Designing a nanobody against the Magnetospirillum thiol-disulphide oxidoreductase DCC

The target, thiol-disulphide oxidoreductase DCC, has this sequence: MTESSPVSVYYDGACPVCSREIEAYRRLTPEEAVRWVDVSSCSADELGEGLDRTQALGVFHLRDASGQVLSGVDAFIALWARVPGLGLAARLAALPPSRFILEVGYRVFLRVRPLWRKGR

The nanobody starts from this one: QVQLQESGGGLVQAGGSLRLSCAASGTTSSISMIGWYRQAPGKERELVAGIYSFGYPIYADSVKSRFTISRDNAKNTVYLQMNSLKPEDTAVYYCAATLKGRASGLYWGQGTQVTVSS

Folding the sequences together gives this model.
């Protein structure tokens, strides 16, 4: 059962802001620690069980090593826990007041995203 | 454990409207997204619309301008307002819920038939 050790990150490569952020994380993260899936161009097989392309394009998702799918702020927090140097930030972000603030901010981001995410 | 109860399906002429309801009960605080899938005869089930616990709606491209999903948190109920219905919208519509942190935690309702006649 050694095949499932990396987490999978599902991001929208057609979103310039999203892509730039993901690229920064990729540079900091060991290649074998995270499988990076660009859902704007990936095949349906790459999404895995329990995740639809419409979902993955709409909201950020992460599949952990156990196969569970996280979305939104929870997915970001789980990603940060896997990026070297961001572990404390992930712990602080998971606290209820911090998580709530991030969730509000993420909702705002999603509402304004169409300004730079054309074609969808 | 989450239970989902759909209602509101039926027969309607093209151009008409229907509103589907999905009442959720049980451990609803663990829900990440409640949404609607549909399955037409001979086709695979597809996501039509969903609404996340933080309030953000998502839609399939084929329904984006015609369907509206909304949630009444007080009643733990999600509504799908379907306007400008087309015969291609004919399918069994299933309410489904995804749990926080659970890829295999999809919970399904019984399904409700929507038939759009031309």
């Amino acid at each position: 059962m050694t095949e499932s050790s990396p987490v999978s990150v599902y991001y929208d490569g057609a979103c310039p802001v999203c892509s730039r952020e993901i690229e920064a994380y990729r540079r900091l993260t060991p290649e074998e620690a995270v499988r990076w899936v660009d859902v704007s161009s990936c095949s349906a097989d790459e999404l895995g069980e329990g995740l639809d392309r419409t979902q993955a394009l709409g909201v950020f998702h992460l599949r952990d090593a156990s196969g569970q799918v996280l979305s939104g702020v929870d997915a970001f927090i789980a990603l940060w826990a896997r990026v070297p140097g961001l572990g404390l930030a992930a712990r602080l972000a998971a606290l209820p007041p911090s998580r709530f603030i991030l969730e509000v901010g993420y909702r705002v981001f999603l509402r304004v995203r169409p300004l730079w995410r054309k074609g969808r | 454990q989450v239970q989902l109860q759909e209602s509101g399906g039926g027969l309607v002429q093209a151009g008409g409207s229907l509103r589907l309801s999905c009442a959720a009960s049980g451990t609803t605080s663990s829900i990440s997204m409640i949404g609607w899938y549909r399955q037409a005869p001979g086709k695979e089930r597809e996501l039509v619309a969903g609404i996340y616990s933080f309030g953000y709606p998502i839609y399939a491209d084929s329904v984006k301008s015609r369907f509206t999903i909304s949630r009444d948190n007080a009643k733990n109920t999600v509504y799908l307002q379907m306007n400008s219905l087309k015969p291609e919208d004919t399918a069994v519509y299933y309410c489904a819920a995804t749990l926080k942190g659970r890829a295999s935690g999809l919970y399904w309702g019984q399904g409700t038939q929507v038939t759009v006649s031309s």

The site includes target strand residues His61, Gln68, Val69 and Ser71, neighbouring residues such as Gly50, Gln55 and Val59, and a helical, arginine-rich stretch from Arg99 to Arg113. Both chains are numbered sequentially, without an antibody numbering scheme. Every structure and every effect on binding here comes from computation, not experiment. Each variant is built from, and compared with, the best design so far, called the reference.

1. Following K100R/R102S/A103R in CDR3, how does the nanobody compare with the starting design? Result: It is predicted to bind far better. The starting design cannot be placed reliably on the target, but this variant can. Its Arg100 forms a salt bridge with target Asp74, although it also lies near the like-charged Arg99. Ser102 hydrogen-bonds backbone to backbone with target Val69, while Arg103 lies along Ser66, Gly67 and Gln68 and hydrogen-bonds to Arg63 and Ser66. CDR3 thus seems to fasten onto a strand edge, though no single substitution can take the credit. All three are carried forward in the new reference.

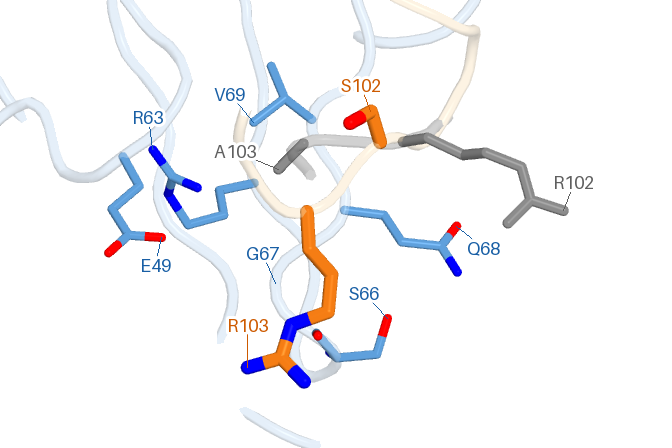
A103R and R102S near target Arg63, Ser66, Gln68 and Val69, with old side chains gray, new ones orange and target residues blue. Dashes in these pictures mark polar contacts in a single prediction; the discussion ignores those that don't recur across predictions.

2. Could Y52M, in CDR2, strengthen binding? Result: No, predicted binding is far weaker. In the reference, Tyr52 rests against target Val59, His61 and Ser71 and hydrogen-bonds to His61. With methionine, the nanobody has no dependable modelled position. A flexible side chain with neither ring nor hydroxyl probably cannot replace that mix of flat surface and polar contact.

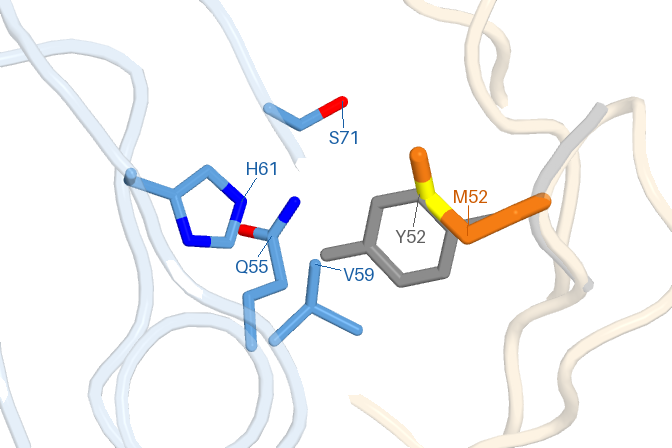
Y52M laid onto the earlier design's pose, near target Val59, His61 and Ser71.

3. Is the Y52H version a better binder than the reference? Result: No, it is predicted to be much poorer. Histidine offers an aromatic ring and can form hydrogen bonds, yet the arrangement in which Tyr52 meets target Val59, His61 and Ser71 gives way to an uncertain one. The smaller, more polar ring may lack the reach of tyrosine. Tyr52 stays.

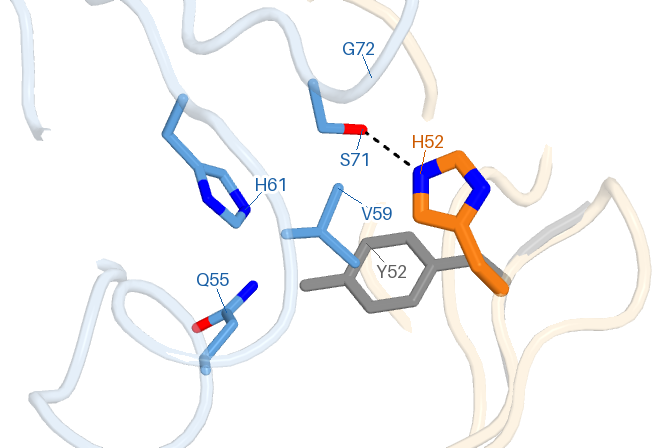
Y52H beside target Val59, His61 and Ser71.

4. Would you expect G101Y/S102R/R103K, in CDR3, to loosen the nanobody's hold? Result: No, the predicted hold is about the same. Gly101 and Ser102 had backbone hydrogen bonds with target Val69. Now Tyr101 leans on Gln68 and Leu70, and Arg102 touches Val69 and hydrogen-bonds to the Gly50 backbone. Lys103 only grazes the stretch from Ser66 to Gln68. Elsewhere, nanobody Leu47 gains contact with target Gln55, while Tyr52 stops pressing against His61. Gains and losses appear to cancel, and the reference stands.

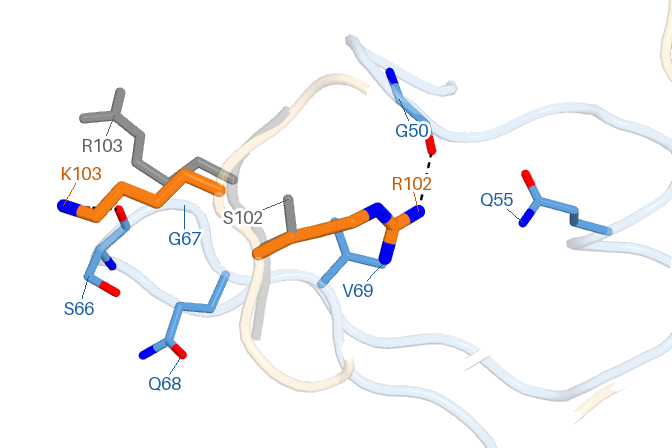
R103K and S102R near target Gly50, Ser66, Gln68 and Val69.

5. Which way does affinity move with M33T/Y56W/S104H, one substitution in each CDR? Result: Sharply downward, by prediction. In the reference, Met33 touches target Gln55, Tyr56 lies against Val59, Leu110 and Arg111, and Ser104 hydrogen-bonds to Glu49. The variant has no reliable placement. Threonine may be too short, or either new ring too bulky, but these possibilities cannot be separated.

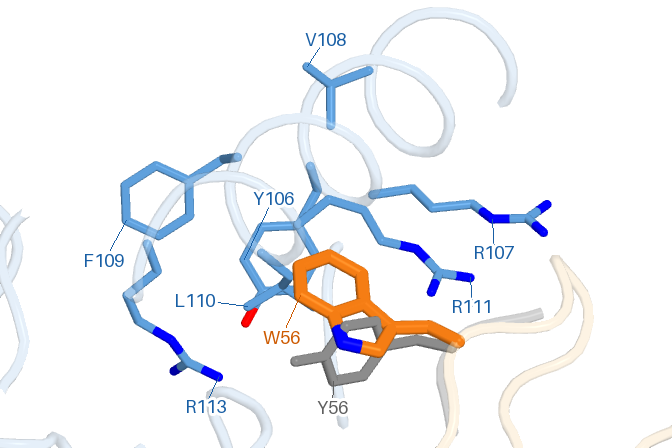
Y56W laid onto the earlier design's pose, near target Leu110, Arg111 and Arg113.

6. Following R103K alone, how does binding compare with the reference? Result: It is predicted to be comparable. Lysine keeps the positive charge and still lies against target Ser66 and Gln68, but lacks the hydrogen bonds that Arg103 has with Arg63 and Ser66. Those bonds therefore seem dispensable. With no gain from the exchange, Arg103 is retained.

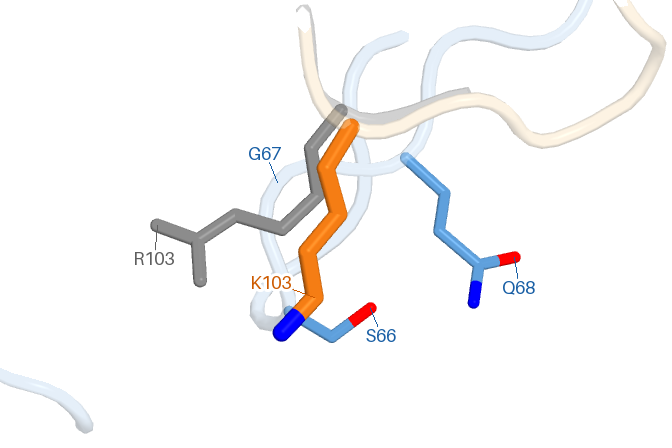
R103K alongside target Ser66, Gly67 and Gln68.

7. Could M33Y, in CDR1, boost binding? Result: Yes, the predicted gain is large. Both methionine and tyrosine rest against target Gln55, while nanobody Phe54 loses its contact with Leu110 and Arg103 its contact with Gly67. The contacts alone do not explain the gain, although a rigid ring may seat the glutamine better. This variant becomes the reference. In its model, Arg100 no longer pairs with target Asp74, Gly101 hydrogen-bonds to Gln68, and Tyr56 hydrogen-bonds to Arg113.

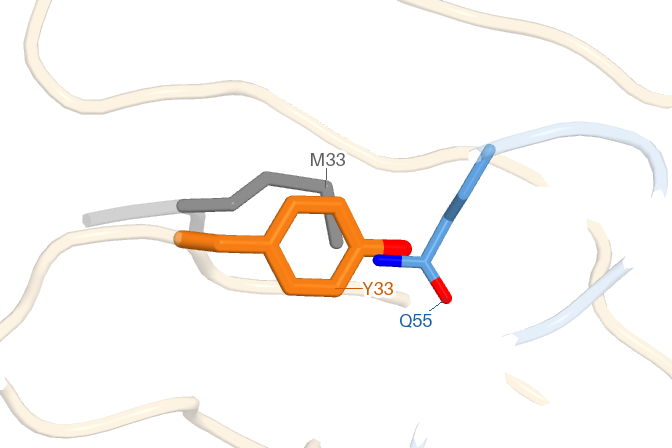
M33Y next to target Gln55.

8. Does Y52F/I58L/L106Q, spanning CDR2 and CDR3, make a better binder? Result: No, a far poorer one is predicted. Phe52 still meets target Val59 and His61, but loses the hydrogen bond to His61 and the contact with Ser71. Leu58 keeps isoleucine's contacts with Thr54 and Gln55 and adds Gly58. Gln106 finds no stable partner, whereas leucine lay against Gly50. New contacts elsewhere, including a hydrogen bond from nanobody Tyr37 to target Asp52, do not compensate. The missing hydroxyl and the missing leucine are both plausible causes.

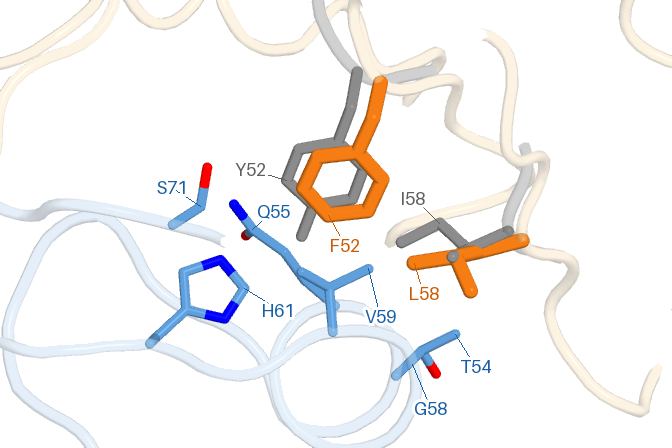
Y52F and I58L near target Thr54, Gln55, Val59 and His61.

9. Would you expect Y33H/R100N/L106Y, in CDR1 and CDR3, to weaken the grip? Result: Yes, the modelled grip is much weaker. The reference has Tyr33 against target Gln55, Arg100 near Arg99 and Leu106 against Gly50, while the variant cannot be positioned with confidence. Removing a positive charge near Arg99 might ease repulsion, but any such benefit is hidden in a variant that also shrinks one contact residue and enlarges another.

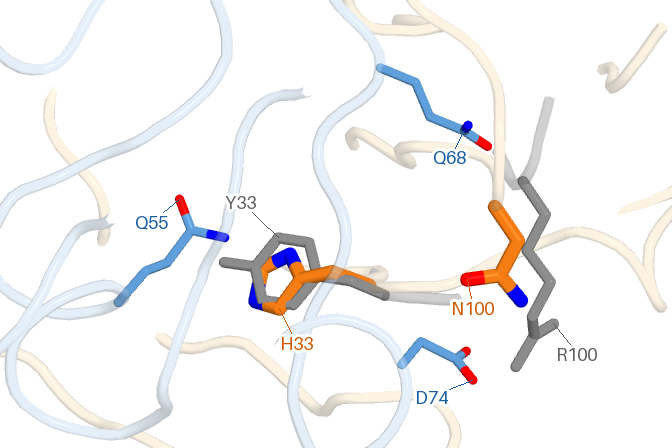
R100N and Y33H laid onto the earlier design's pose, near target Gln55, Gln68 and Asp74.

10. In which direction does Y52F/F54Q/L106H, in CDR2 and CDR3, shift affinity? Result: Predicted affinity falls steeply. The reference's Phe54 nestles among target Val59, Gly72, Glu103, Tyr106 and Arg107. Glutamine removes that hydrophobic ring, just as position 52 loses its hydroxyl and a polar ring replaces the leucine facing Gly50. No trustworthy binding arrangement remains, and any of the three could be responsible.

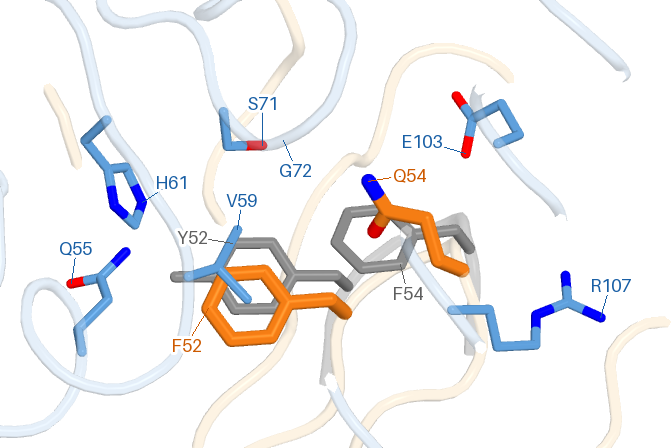
F54Q and Y52F near target Val59, His61, Glu103 and Arg107.

11. Following F54H alone, how does the nanobody fare against the reference? Result: It is predicted to bind far worse. Its position on the target becomes uncertain even though residue 54 keeps a ring. Target Glu103 and Arg107 are charged, but their side chains have nonpolar stems, and with Val59 and Tyr106 they probably form a niche that suits phenylalanine better than the smaller, polar histidine.

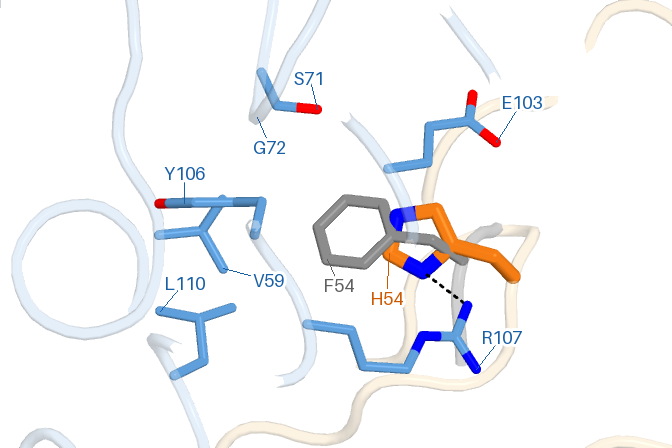
F54H among target Val59, Gly72, Glu103, Tyr106 and Arg107.

12. Could I58H/Y59L/S102T, in CDR2 and CDR3, improve binding? Result: No, computed binding drops greatly. In the reference, Ile58 sits against target Thr54 and Gln55, while Tyr59 only brushes Thr54 and Ser102 only brushes Gln68. The variant has no convincing placement. Losing isoleucine's nonpolar contact is a reasonable suspect, although the other two residues could matter for loop shape.

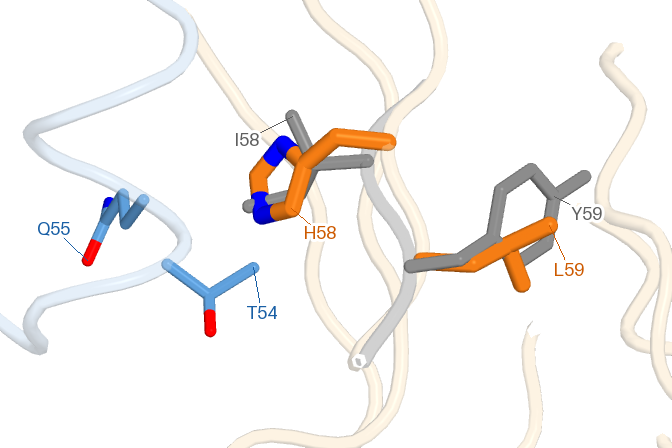
I58H and Y59L near target Thr54 and Gln55.

13. Is the Y33S/Y52F/G101K version, altered in every CDR, the better binder? Result: No, it is predicted to be much poorer. Serine removes the ring facing target Gln55, and phenylalanine lacks the hydroxyl for His61. Lysine adds bulk and charge where the Gly101 backbone bonds to Gln68. The complex can no longer be modelled reliably, and no one substitution can be singled out.

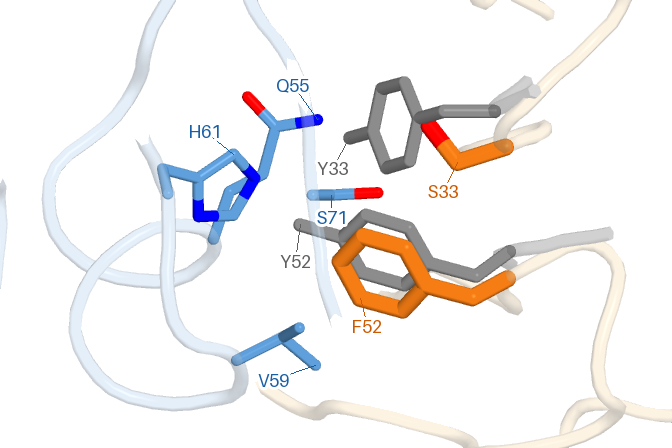
Y52F and Y33S near target Gln55, Val59, His61 and Ser71.

14. Would you expect Y52S/F54Y/Y56S, all in CDR2, to loosen the hold? Result: Yes, the predicted hold is far looser. The serines strip away the ring lying against target Val59, His61 and Ser71 and the ring that touches Val59 and Leu110 and hydrogen-bonds to Arg113. The nanobody's placement becomes doubtful. With so much surface removed, this says little about tyrosine at position 54.

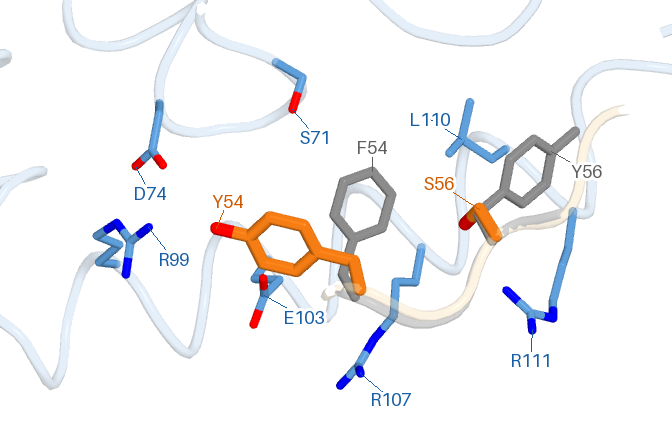
F54Y and Y56S laid onto the earlier design's pose, near target Glu103, Arg107 and Leu110.

15. Which way does affinity go with L106P, in CDR3? Result: Far downward, in the prediction. Leucine lies against target Gly50, whereas proline makes no lasting contact. Glycine leaves the target backbone exposed, and leucine may have the right size and nonpolar character to cover it. Proline also restricts the nanobody's backbone, so a distorted loop could contribute.

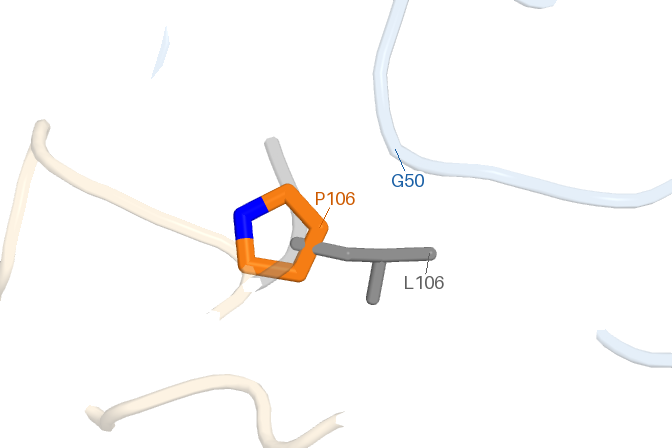
L106P near target Gly50.

16. Following F54L/Y56I/R103L, in CDR2 and CDR3, how does binding compare with the reference? Result: It is predicted to be far worse. Aliphatic side chains replace the Phe54 ring beside target Tyr106, the Tyr56 that hydrogen-bonds to Arg113, and the Arg103 that bonds to the Ser66 backbone. No reliable placement survives. Hydrophobicity alone seems insufficient across these positions, though their separate shares are unknown.

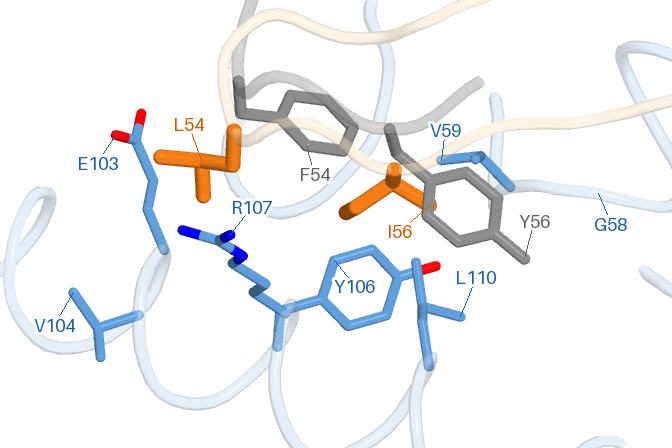
F54L and Y56I near target Val59, Tyr106, Arg107 and Leu110.

The best design overall is variant 7, carrying M33Y/K100R/R102S/A103R. It is predicted to bind far better than the start, with moderate confidence in the modelled interface.

Its sequence is: QVQLQESGGGLVQAGGSLRLSCAASGTTSSISYIGWYRQAPGKERELVAGIYSFGYPIYADSVKSRFTISRDNAKNTVYLQMNSLKPEDTAVYYCAATLRGSRSGLYWGQGTQVTVSS

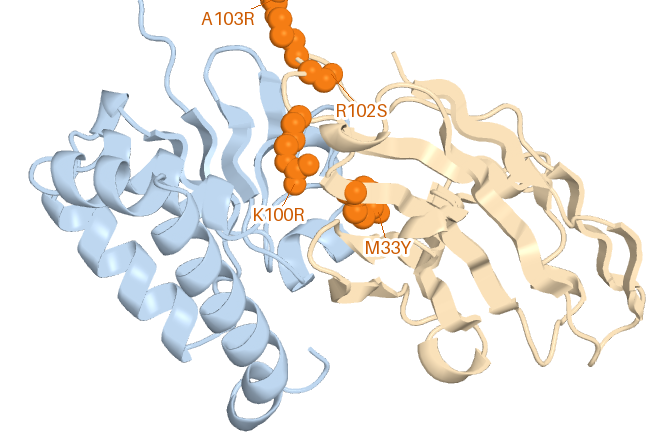
The whole final complex, with the target pale blue, the nanobody pale orange and side chains that differ from the start as orange spheres.

What does this target want from a binder? The predictions favor an aromatic CDR2 gathered around target Val59. Nanobody position 52 favors tyrosine, with a ring for packing and a hydroxyl for His61, and position 54 favors hydrophobic phenylalanine in the niche beside target Tyr106. They also favor tyrosine over methionine at position 33, facing Gln55, and leucine at 106, covering Gly50. Tyr56, reaching target Leu110 and Arg113, and Ile58, against Thr54 and Gln55, look worth keeping, though neither is tested alone. The nanobody framework adds Leu47 against target Asp52 and Thr54, and Lys64 bonded to the Gly119 backbone.

In CDR3, the predictions favor Arg100, Ser102 and Arg103 as a set, with the loop lying along target Ser66 to Val69. This stretch appears more forgiving: lysine serves about as well at 103, and larger residues at 101 and 102 are tolerated alongside it. The clearest things to avoid, by prediction, are methionine or histidine at 52, histidine at 54 and proline at 106.